User: The target is the antitoxin SocA-like Panacea domain-containing protein from Fusobacterium nucleatum: MIYNIFKRSVKNMEKILNVAEYIFKEYYRISGEYIDEMKLQKLLYFSQRESLAILNKPMFSENFEGWKYGPVSREVRTYFTPKDGITTNTEDIKSENKYIINNIILEYGSLAS

The starting minibinder is: MTKKERLLALYRENPKAFFTEASEGLNEAARRVAEGDPEISAEDRAEFAASEYVMRQNPDEPAPGGWSEDD

A model of the two together, with the target as the first chain:
Amino acid sequence: MIYNIFKRSVKNMEKILNVAEYIFKEYYRISGEYIDEMKLQKLLYFSQRESLAILNKPMFSENFEGWKYGPVSREVRTYFTPKDGITTNTEDIKSENKYIINNIILEYGSLAS
Amino acid sequence: MTKKERLLALYRENPKAFFTEASEGLNEAARRVAEGDPEISAEDRAEFAASEYVMRQNPDEPAPGGWSEDD
Repeated sequence: MIYNIFKRSVKNMEKILNVAEYIFKEYYRISGEYIDEMKLQKLLYFSQRESLAILNKPMFSENFEGWKYGPVSREVRTYFTPKDGITTNTEDIKSENKYIINNIILEYGSLAS
Repeated sequence: MTKKERLLALYRENPKAFFTEASEGLNEAARRVAEGDPEISAEDRAEFAASEYVMRQNPDEPAPGGWSEDD
């Protein structure tokens, strides 16, 4: 029972690179500007936090580590480029997660970087 | 001292240590919820509030040439 619940939860999570690519594209669509990596990493952190706080489930399973200037996913750092976003194959994300991310972009996306 | 107050003081003394604790706390909360404990605790919420306050206040920018784990 616990194994099946855990397995189901993991199957329903997004990959962090798909979320990052969605943020990159949607940030550009909303603002007309390319998001920088430090802001992208912050918005990823806020997206996970919001999914936990509002939906009581994680959006993705990948971990952050702490650097002087903020939380960092090394996987995102590895594949992110300033003008092309995530440079490996990504897939679309679920609509419920888009709703969370869009609100995060609107609330936090104009914070100075 | 509240957890939020302690974390904000930690940020002022050692930003890397603050973001390490904030990241590990989020990772643990995500794992705990995925494993079937659905409630975000008061301690989790205090940490979320501290990280929001800090990240809203526009922390220092990295020097030109980028930023690294050791920054």

Where do they meet?

Expert: The binder's second and third helices and tail cover a target surface that includes helical Tyr45, Arg49, Leu52 and Tyr108, and the strands and loops from Phe64 to Val72. All structures and binding effects here are computed, not measured. Substituted residues are the binder's, and the partners they touch are the target's.

User: The first trial changes Leu26 to Phe and Glu52 to Val. Leu26, in helix 2, lies against Tyr45, Gln48, Arg49 and Phe64; Glu52, in helix 3, bonds with Arg49 and Tyr108. What's the likely effect?

Expert: Likely a loss in binding. Phe26 adds Leu52, but valine can form neither the salt bridge nor the hydrogen bond, which may outweigh that.

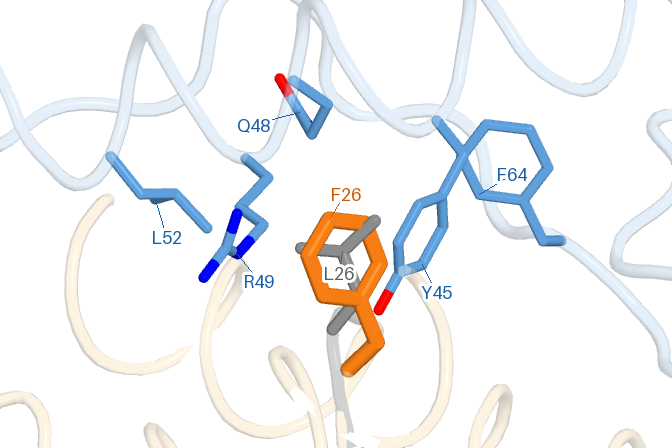
Leu26 to Phe near Tyr45 and Leu52, with the old side chain gray, the new orange and target residues blue. These views use one predicted model apiece and draw its polar contacts as dashes; the text counts only contacts that most of the models share.

User: Any benefit from Leu26 to Ile, Glu35 to Arg, Arg56 to Asp and Asn58 to Trp? Glu35 touches Phe6, Arg56 pairs with Glu107, and Asn58 meets Ala112.

Expert: None; a predicted liability. Trp58 reaches Tyr69, but Ile26 loses Phe64 and Asp56 puts acid near acidic Glu107. Either could hurt.

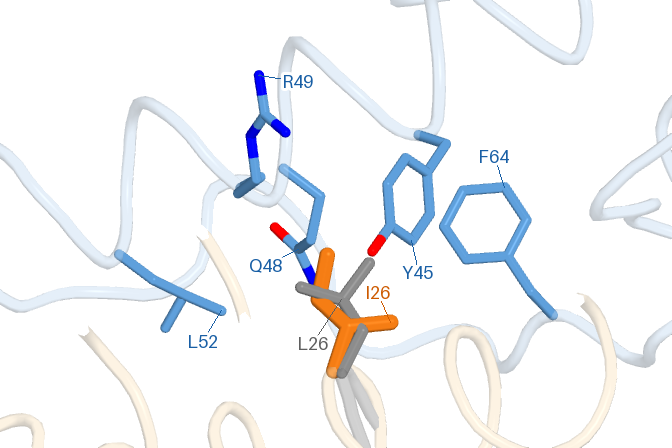
Leu26 to Ile near Tyr45 and Phe64.

User: Suppose we had Asn27 to Gly, Glu35 to Ala, Pro38 to Thr and Ser41 to Thr. Asn27 and Pro38 hydrogen-bond to Phe64 and Asn56 respectively; Ser41 has no steady partner. A poorer binder?

Expert: No, predicted about as good as before. Both bonds and the Phe6 contact go, suggesting they are dispensable.

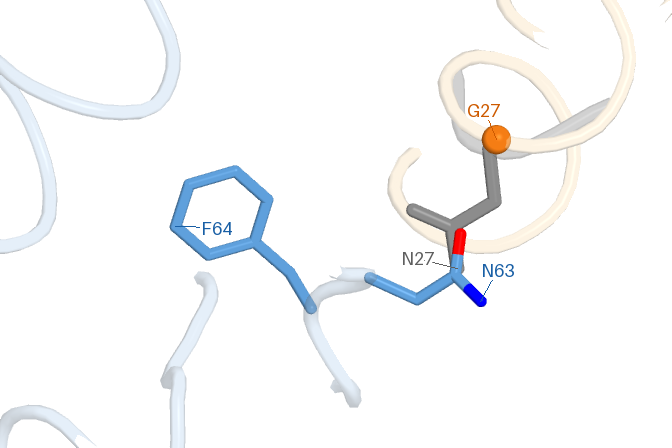
Asn27 to Gly near Asn63 and Phe64.

User: What about Leu26 to Met, Arg45 to Glu, Ser51 to Asp and Glu52 to Tyr? Arg45 grazes Ala53, and Ser51 hydrogen-bonds to Tyr45.

Expert: Likely a loss. Met26 and Asp51 keep their partners, while Tyr52 trades the Arg49 salt bridge for aromatic packing, possibly a poor exchange.

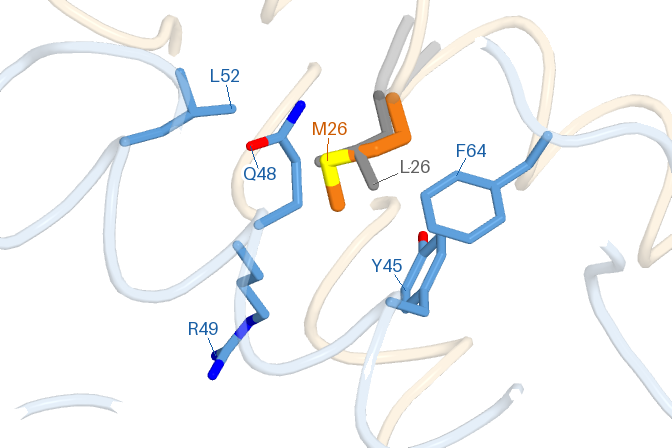
Leu26 to Met near Tyr45 and Arg49.

User: Any benefit from Ala22 to Met, Leu26 to Pro, Phe48 to His and Met55 to Asp? The backbones of Ala22 and Phe48 bond to Tyr45 and Arg49 respectively; Met55 nestles against Tyr45, Phe46 and Pro71.

Expert: None; a severe predicted liability, with no reliable placement on the target. Proline may disrupt helix 2, and aspartate suits a greasy patch badly.

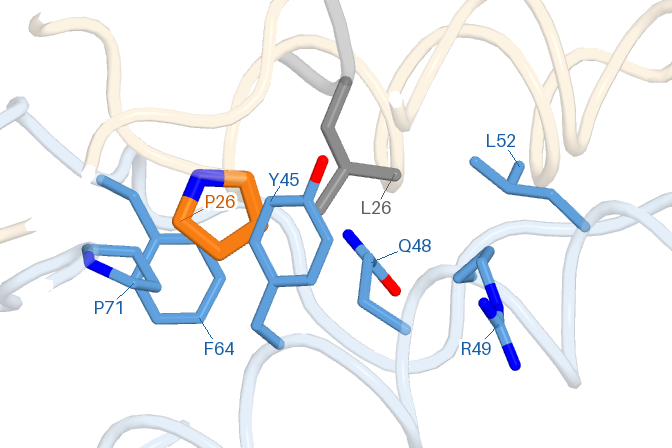
Leu26 to Pro, overlaid on the earlier pose, near Tyr45 and Phe64.

User: Suppose we had Pro15 to Leu and Asp60 to Pro. Pro15 rests on Lys68, and Asp60 brushes Tyr69. A poorer binder?

Expert: Yes, predicted far poorer, with no dependable binding arrangement. Such light contacts don't explain it; moving prolines may alter the binder's shape.

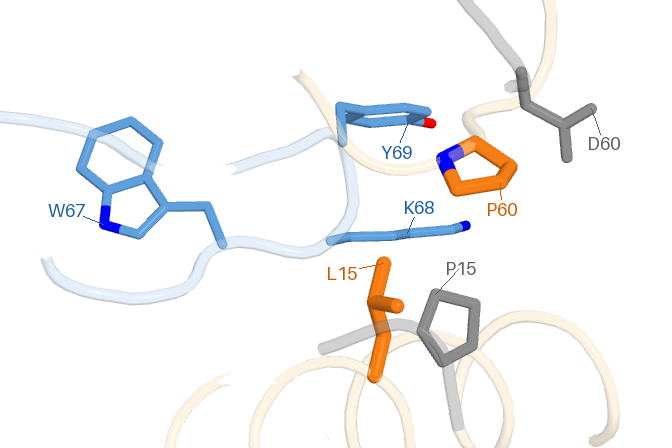
Pro15 to Leu and Asp60 to Pro, overlaid on the earlier pose, near Lys68 and Tyr69.

User: What's the likely effect of Leu26 to Lys and Glu69 to Asp? Glu69, in the tail, pairs with Arg74.

Expert: Likely a large loss. Asp69 drops that salt bridge, and Lys26 loses Phe64. A positive charge in a largely nonpolar site beside Arg49 seems the bigger problem.

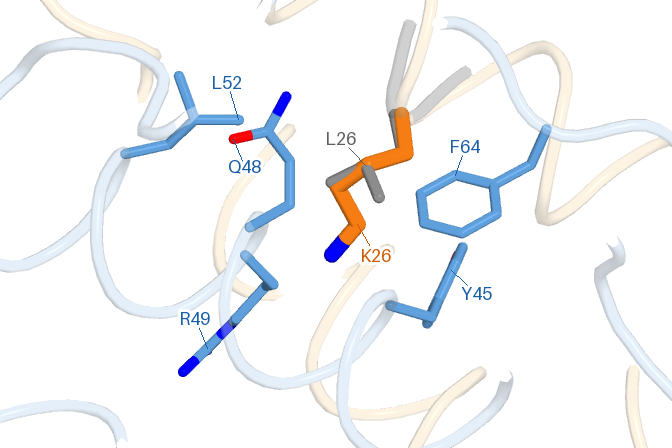
Leu26 to Lys near Arg49 and Phe64.

User: Any benefit from Glu35 to Asn and Arg56 to Gly, at the Phe6 and Glu107 contacts?

Expert: No predicted benefit, no harm. Asn35 keeps Phe6 and Gly56 gives up the Glu107 salt bridge, which therefore looks optional.

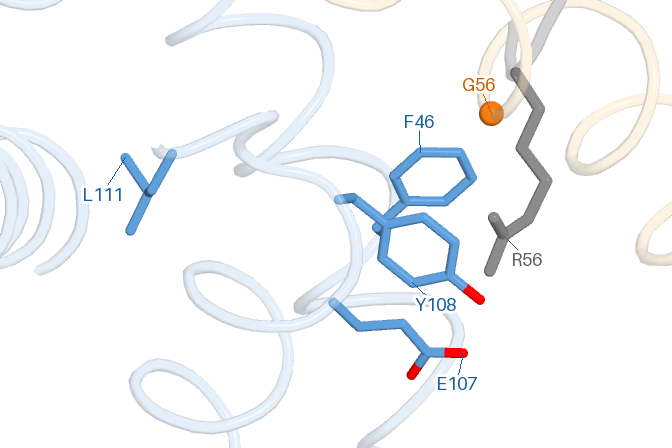
Arg56 to Gly near Glu107 and Tyr108.

User: Suppose we had Ser23 to Val and Phe48 to Tyr. Ser23 hydrogen-bonds to Glu65's backbone, and Phe48 lies on Arg49. A poorer binder?

Expert: Yes, in the predictions. Tyr48 keeps its contacts. Val23 touches more of the target but lacks the hydroxyl, and may crowd the strand.

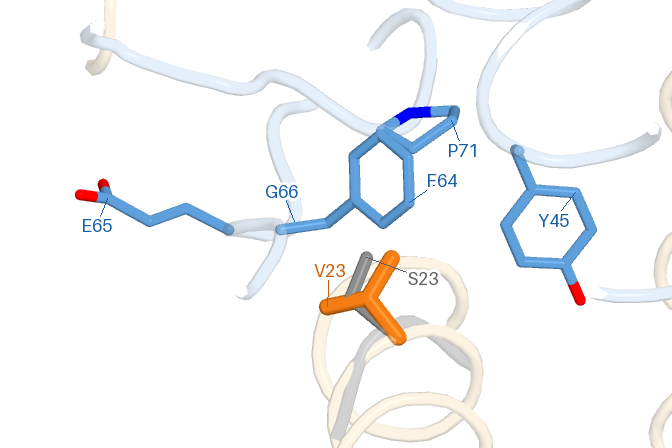
Ser23 to Val near Glu65 and Gly66.

User: What about Phe19 to Tyr and Ala22 to Ile? Phe19 covers the stretch from Gly66 to Pro71, and Ala22's backbone bonds to Tyr45.

Expert: Likely a gain, making this the incumbent. Tyr19 keeps most of its footprint, while Ile22 replaces the bond with packing on Tyr45. Added nonpolar contact plausibly helps, though neither substitution is tested alone.

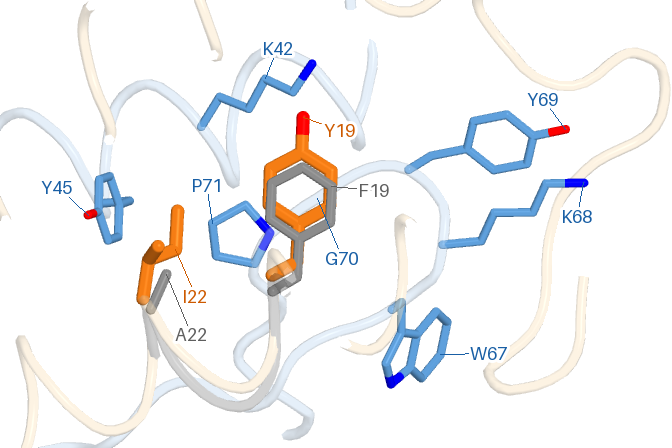
Phe19 to Tyr and Ala22 to Ile near Tyr45, Tyr69 and Pro71.

User: Any benefit from Ile40 to Val, Arg56 to Lys, Trp67 to Ser and Ser68 to Thr? Ile40 touches Leu52 and Ala53. The binder's Trp67 lies among the target's Met38, Trp67, Tyr69 and Val72, with Ser68 grazing the edge.

Expert: None; a predicted liability. Val40 loses Ala53, and Ser67 holds no steady contact. Losing the large ring probably removes the tail's anchor.

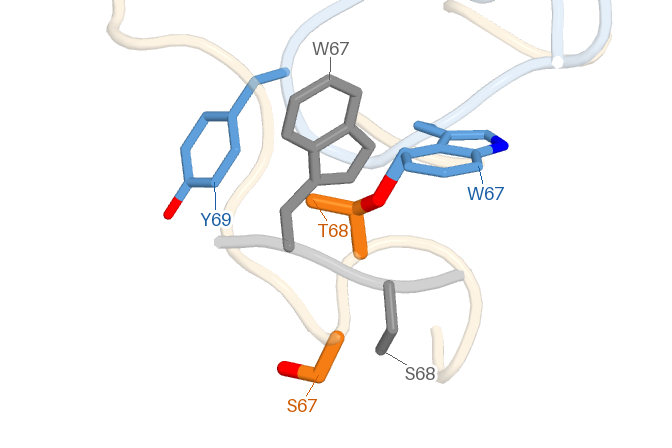
Trp67 to Ser and Ser68 to Thr near the target's Trp67 and Tyr69, with the old binder overlaid on the new pose.

User: Suppose we had Asn27 to Gly and Pro59 to Ile. Asn27 bonds to Phe64, and Pro59, in a loop, touches Ala112. A poorer binder?

Expert: No, predicted about the same. Ile59 reaches Lys42, Phe46 and Tyr108, but Asn27's bond and Glu52's salt bridge go, perhaps offsetting that.

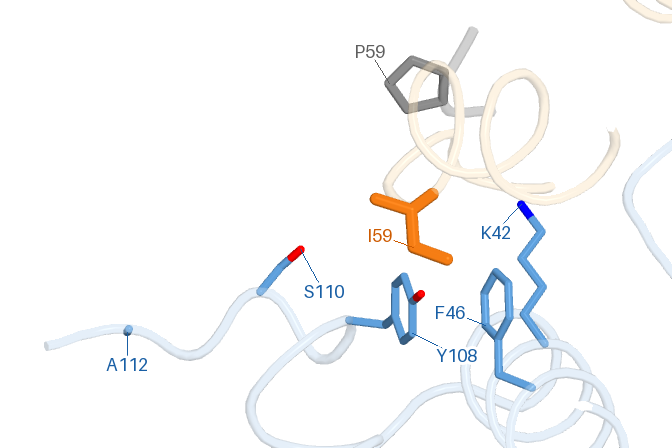
Pro59 to Ile near Phe46 and Tyr108.

User: What's the likely effect of Tyr19 to Phe, Asn27 to Asp, Arg45 to Leu and Glu69 to Pro? Their partners include Tyr69, Phe64, Ala53 and Arg74, respectively.

Expert: Likely a large loss, with no credible docked structure. Phe19 is tolerated in the starting design, so suspicion falls on the others.

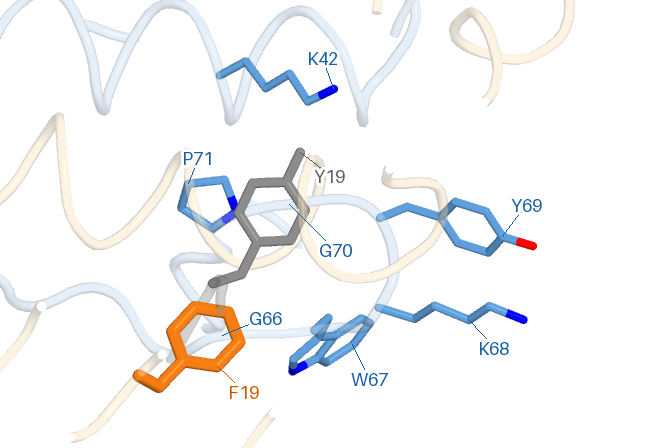
Tyr19 to Phe, overlaid on the earlier pose, near Tyr69 and Pro71.

User: Any benefit from Ile22 to His and Ala34 to Asn? Ile22 leans on Tyr45, and Ala34 skims Val10 and Pro58.

Expert: None; predicted binding falls. His22 hydrogen-bonds to Tyr45 and Asn34 meets Pro58, but both spots may prefer nonpolar side chains.

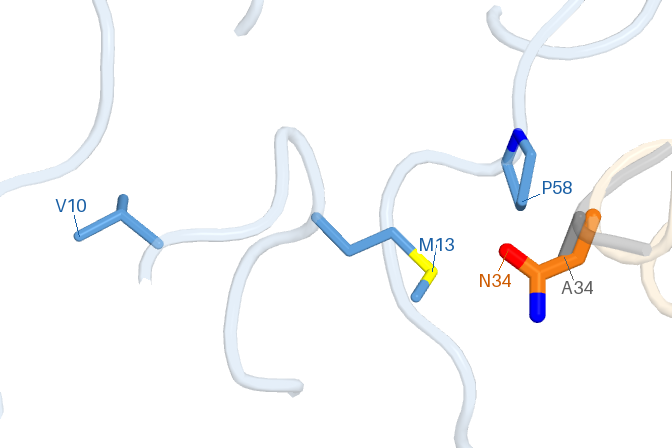
Ala34 to Asn near Val10 and Pro58.

User: Suppose we had Ile22 to Tyr, Glu39 to Asp, Ala63 to Leu and Asp71 to Asn. Glu39 touches Asn56; Ala63 and Asp71 touch Tyr69. A poorer binder?

Expert: Yes, predicted much poorer, although Tyr22 adds Pro71 and Leu63 adds Met38. Contacts elsewhere with Leu52 and Pro58 shift, so the extra bulk may unsettle the helices.

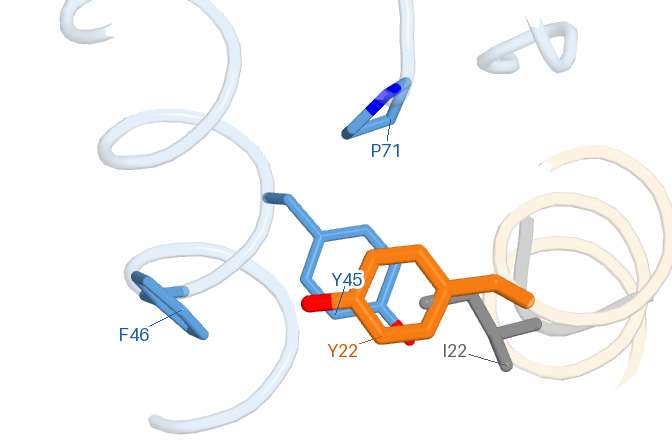
Ile22 to Tyr near Tyr45 and Pro71.

User: What about Ser23 to Tyr and Ile40 to Ser? Ser23 lies against Phe64 and Glu65, and Ile40 against Leu52 and Ala53.

Expert: Likely a large loss. Tyr23 trades Glu65 for Gly66 and Pro71 and may be too big, while Ser40 surrenders most of its nonpolar packing.

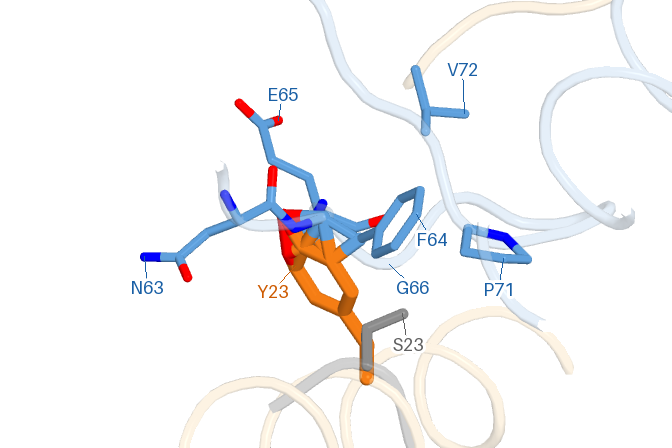
Ser23 to Tyr near Phe64 and Pro71.

User: Any benefit from Glu13 to Arg, Thr20 to Lys, Pro59 to Met and Asp71 to Asn? Glu13 has no steady partner, Thr20 grazes Gly66, Pro59 touches Ala112, and Asp71 touches Tyr69.

Expert: Yes, a predicted benefit, and this becomes the incumbent. Flexible Met59 extends across Lys39, Lys42, Leu43, Phe46 and Tyr108. It is the likeliest contributor, since the others make little contact, though their charge changes could matter.

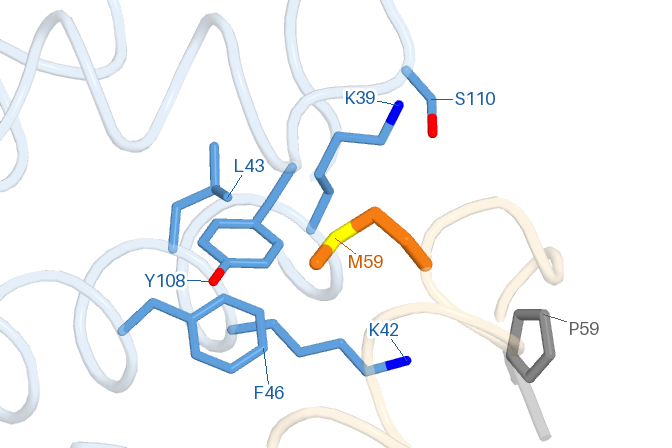
Pro59 to Met near Leu43, Phe46 and Tyr108, with the old binder overlaid on the new pose.

User: Suppose we had Pro15 to Phe, Asn27 to Ile, Ala34 to Gln and Met59 to Leu. Pro15 grazes Lys68, Asn27 bonds to Phe64, Ala34 meets Pro58, and Met59 covers that new patch. A poorer binder?

Expert: Yes, predicted far poorer. Leu59 misses Lys39 and Leu43, and Ile27 loses the bond. Replacing Pro15 again accompanies a steep drop, hinting at a structural role.

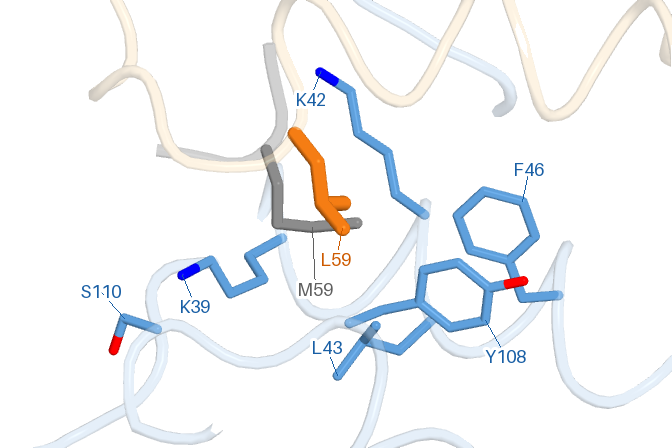
Met59 to Leu near Lys39, Leu43 and Phe46.

User: What's the likely effect of Val33 to Ile and Glu69 to Pro? Val33 sits against Leu52 and the Asn56 to Pro58 loop; Glu69 pairs with Arg74.

Expert: Likely no real change, so the incumbent stays. Ile33 keeps the same partners, and Pro69 gives up the salt bridge, apparently at little cost.

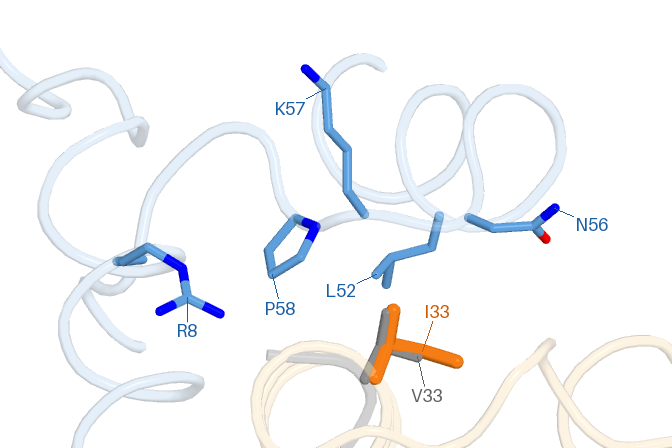
Val33 to Ile near Leu52 and Pro58.

User: Which design comes out best, and what does this target want?

Expert: The best predicted binder carries Glu13 to Arg, Phe19 to Tyr, Thr20 to Lys, Ala22 to Ile, Pro59 to Met and Asp71 to Asn: MTKKERLLALYRRNPKAFYKEISEGLNEAARRVAEGDPEISAEDRAEFAASEYVMRQNMDEPAPGGWSEDN

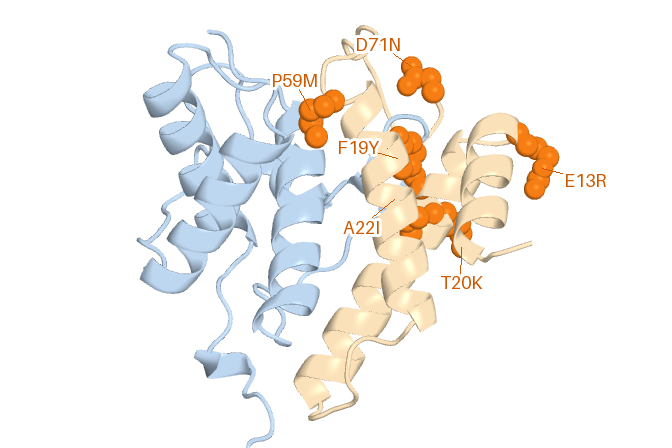
The final complex, with the target pale blue, the binder pale orange and changed side chains as orange spheres.

The predictions favor well-fitted nonpolar packing, though grouped substitutions leave individual credit uncertain. In the binder's helix 2, that means an aromatic at 19 over the target's Gly66 to Pro71, isoleucine at 22 and leucine at 26 against Tyr45, and a small serine at 23. Further along, they favor Ile40 on Leu52, methionines at 55 and 59 around Phe46, and tryptophan anchoring the tail at 67.

Among polar contacts, the predictions favor keeping the binder's Glu52 facing Arg49 and Tyr108, while the salt bridges from positions 56 and 69 appear expendable. They disfavor replacing Pro15, adding bulk at 23, shrinking 40 or 67, and putting charge or proline into the nonpolar core of the interface.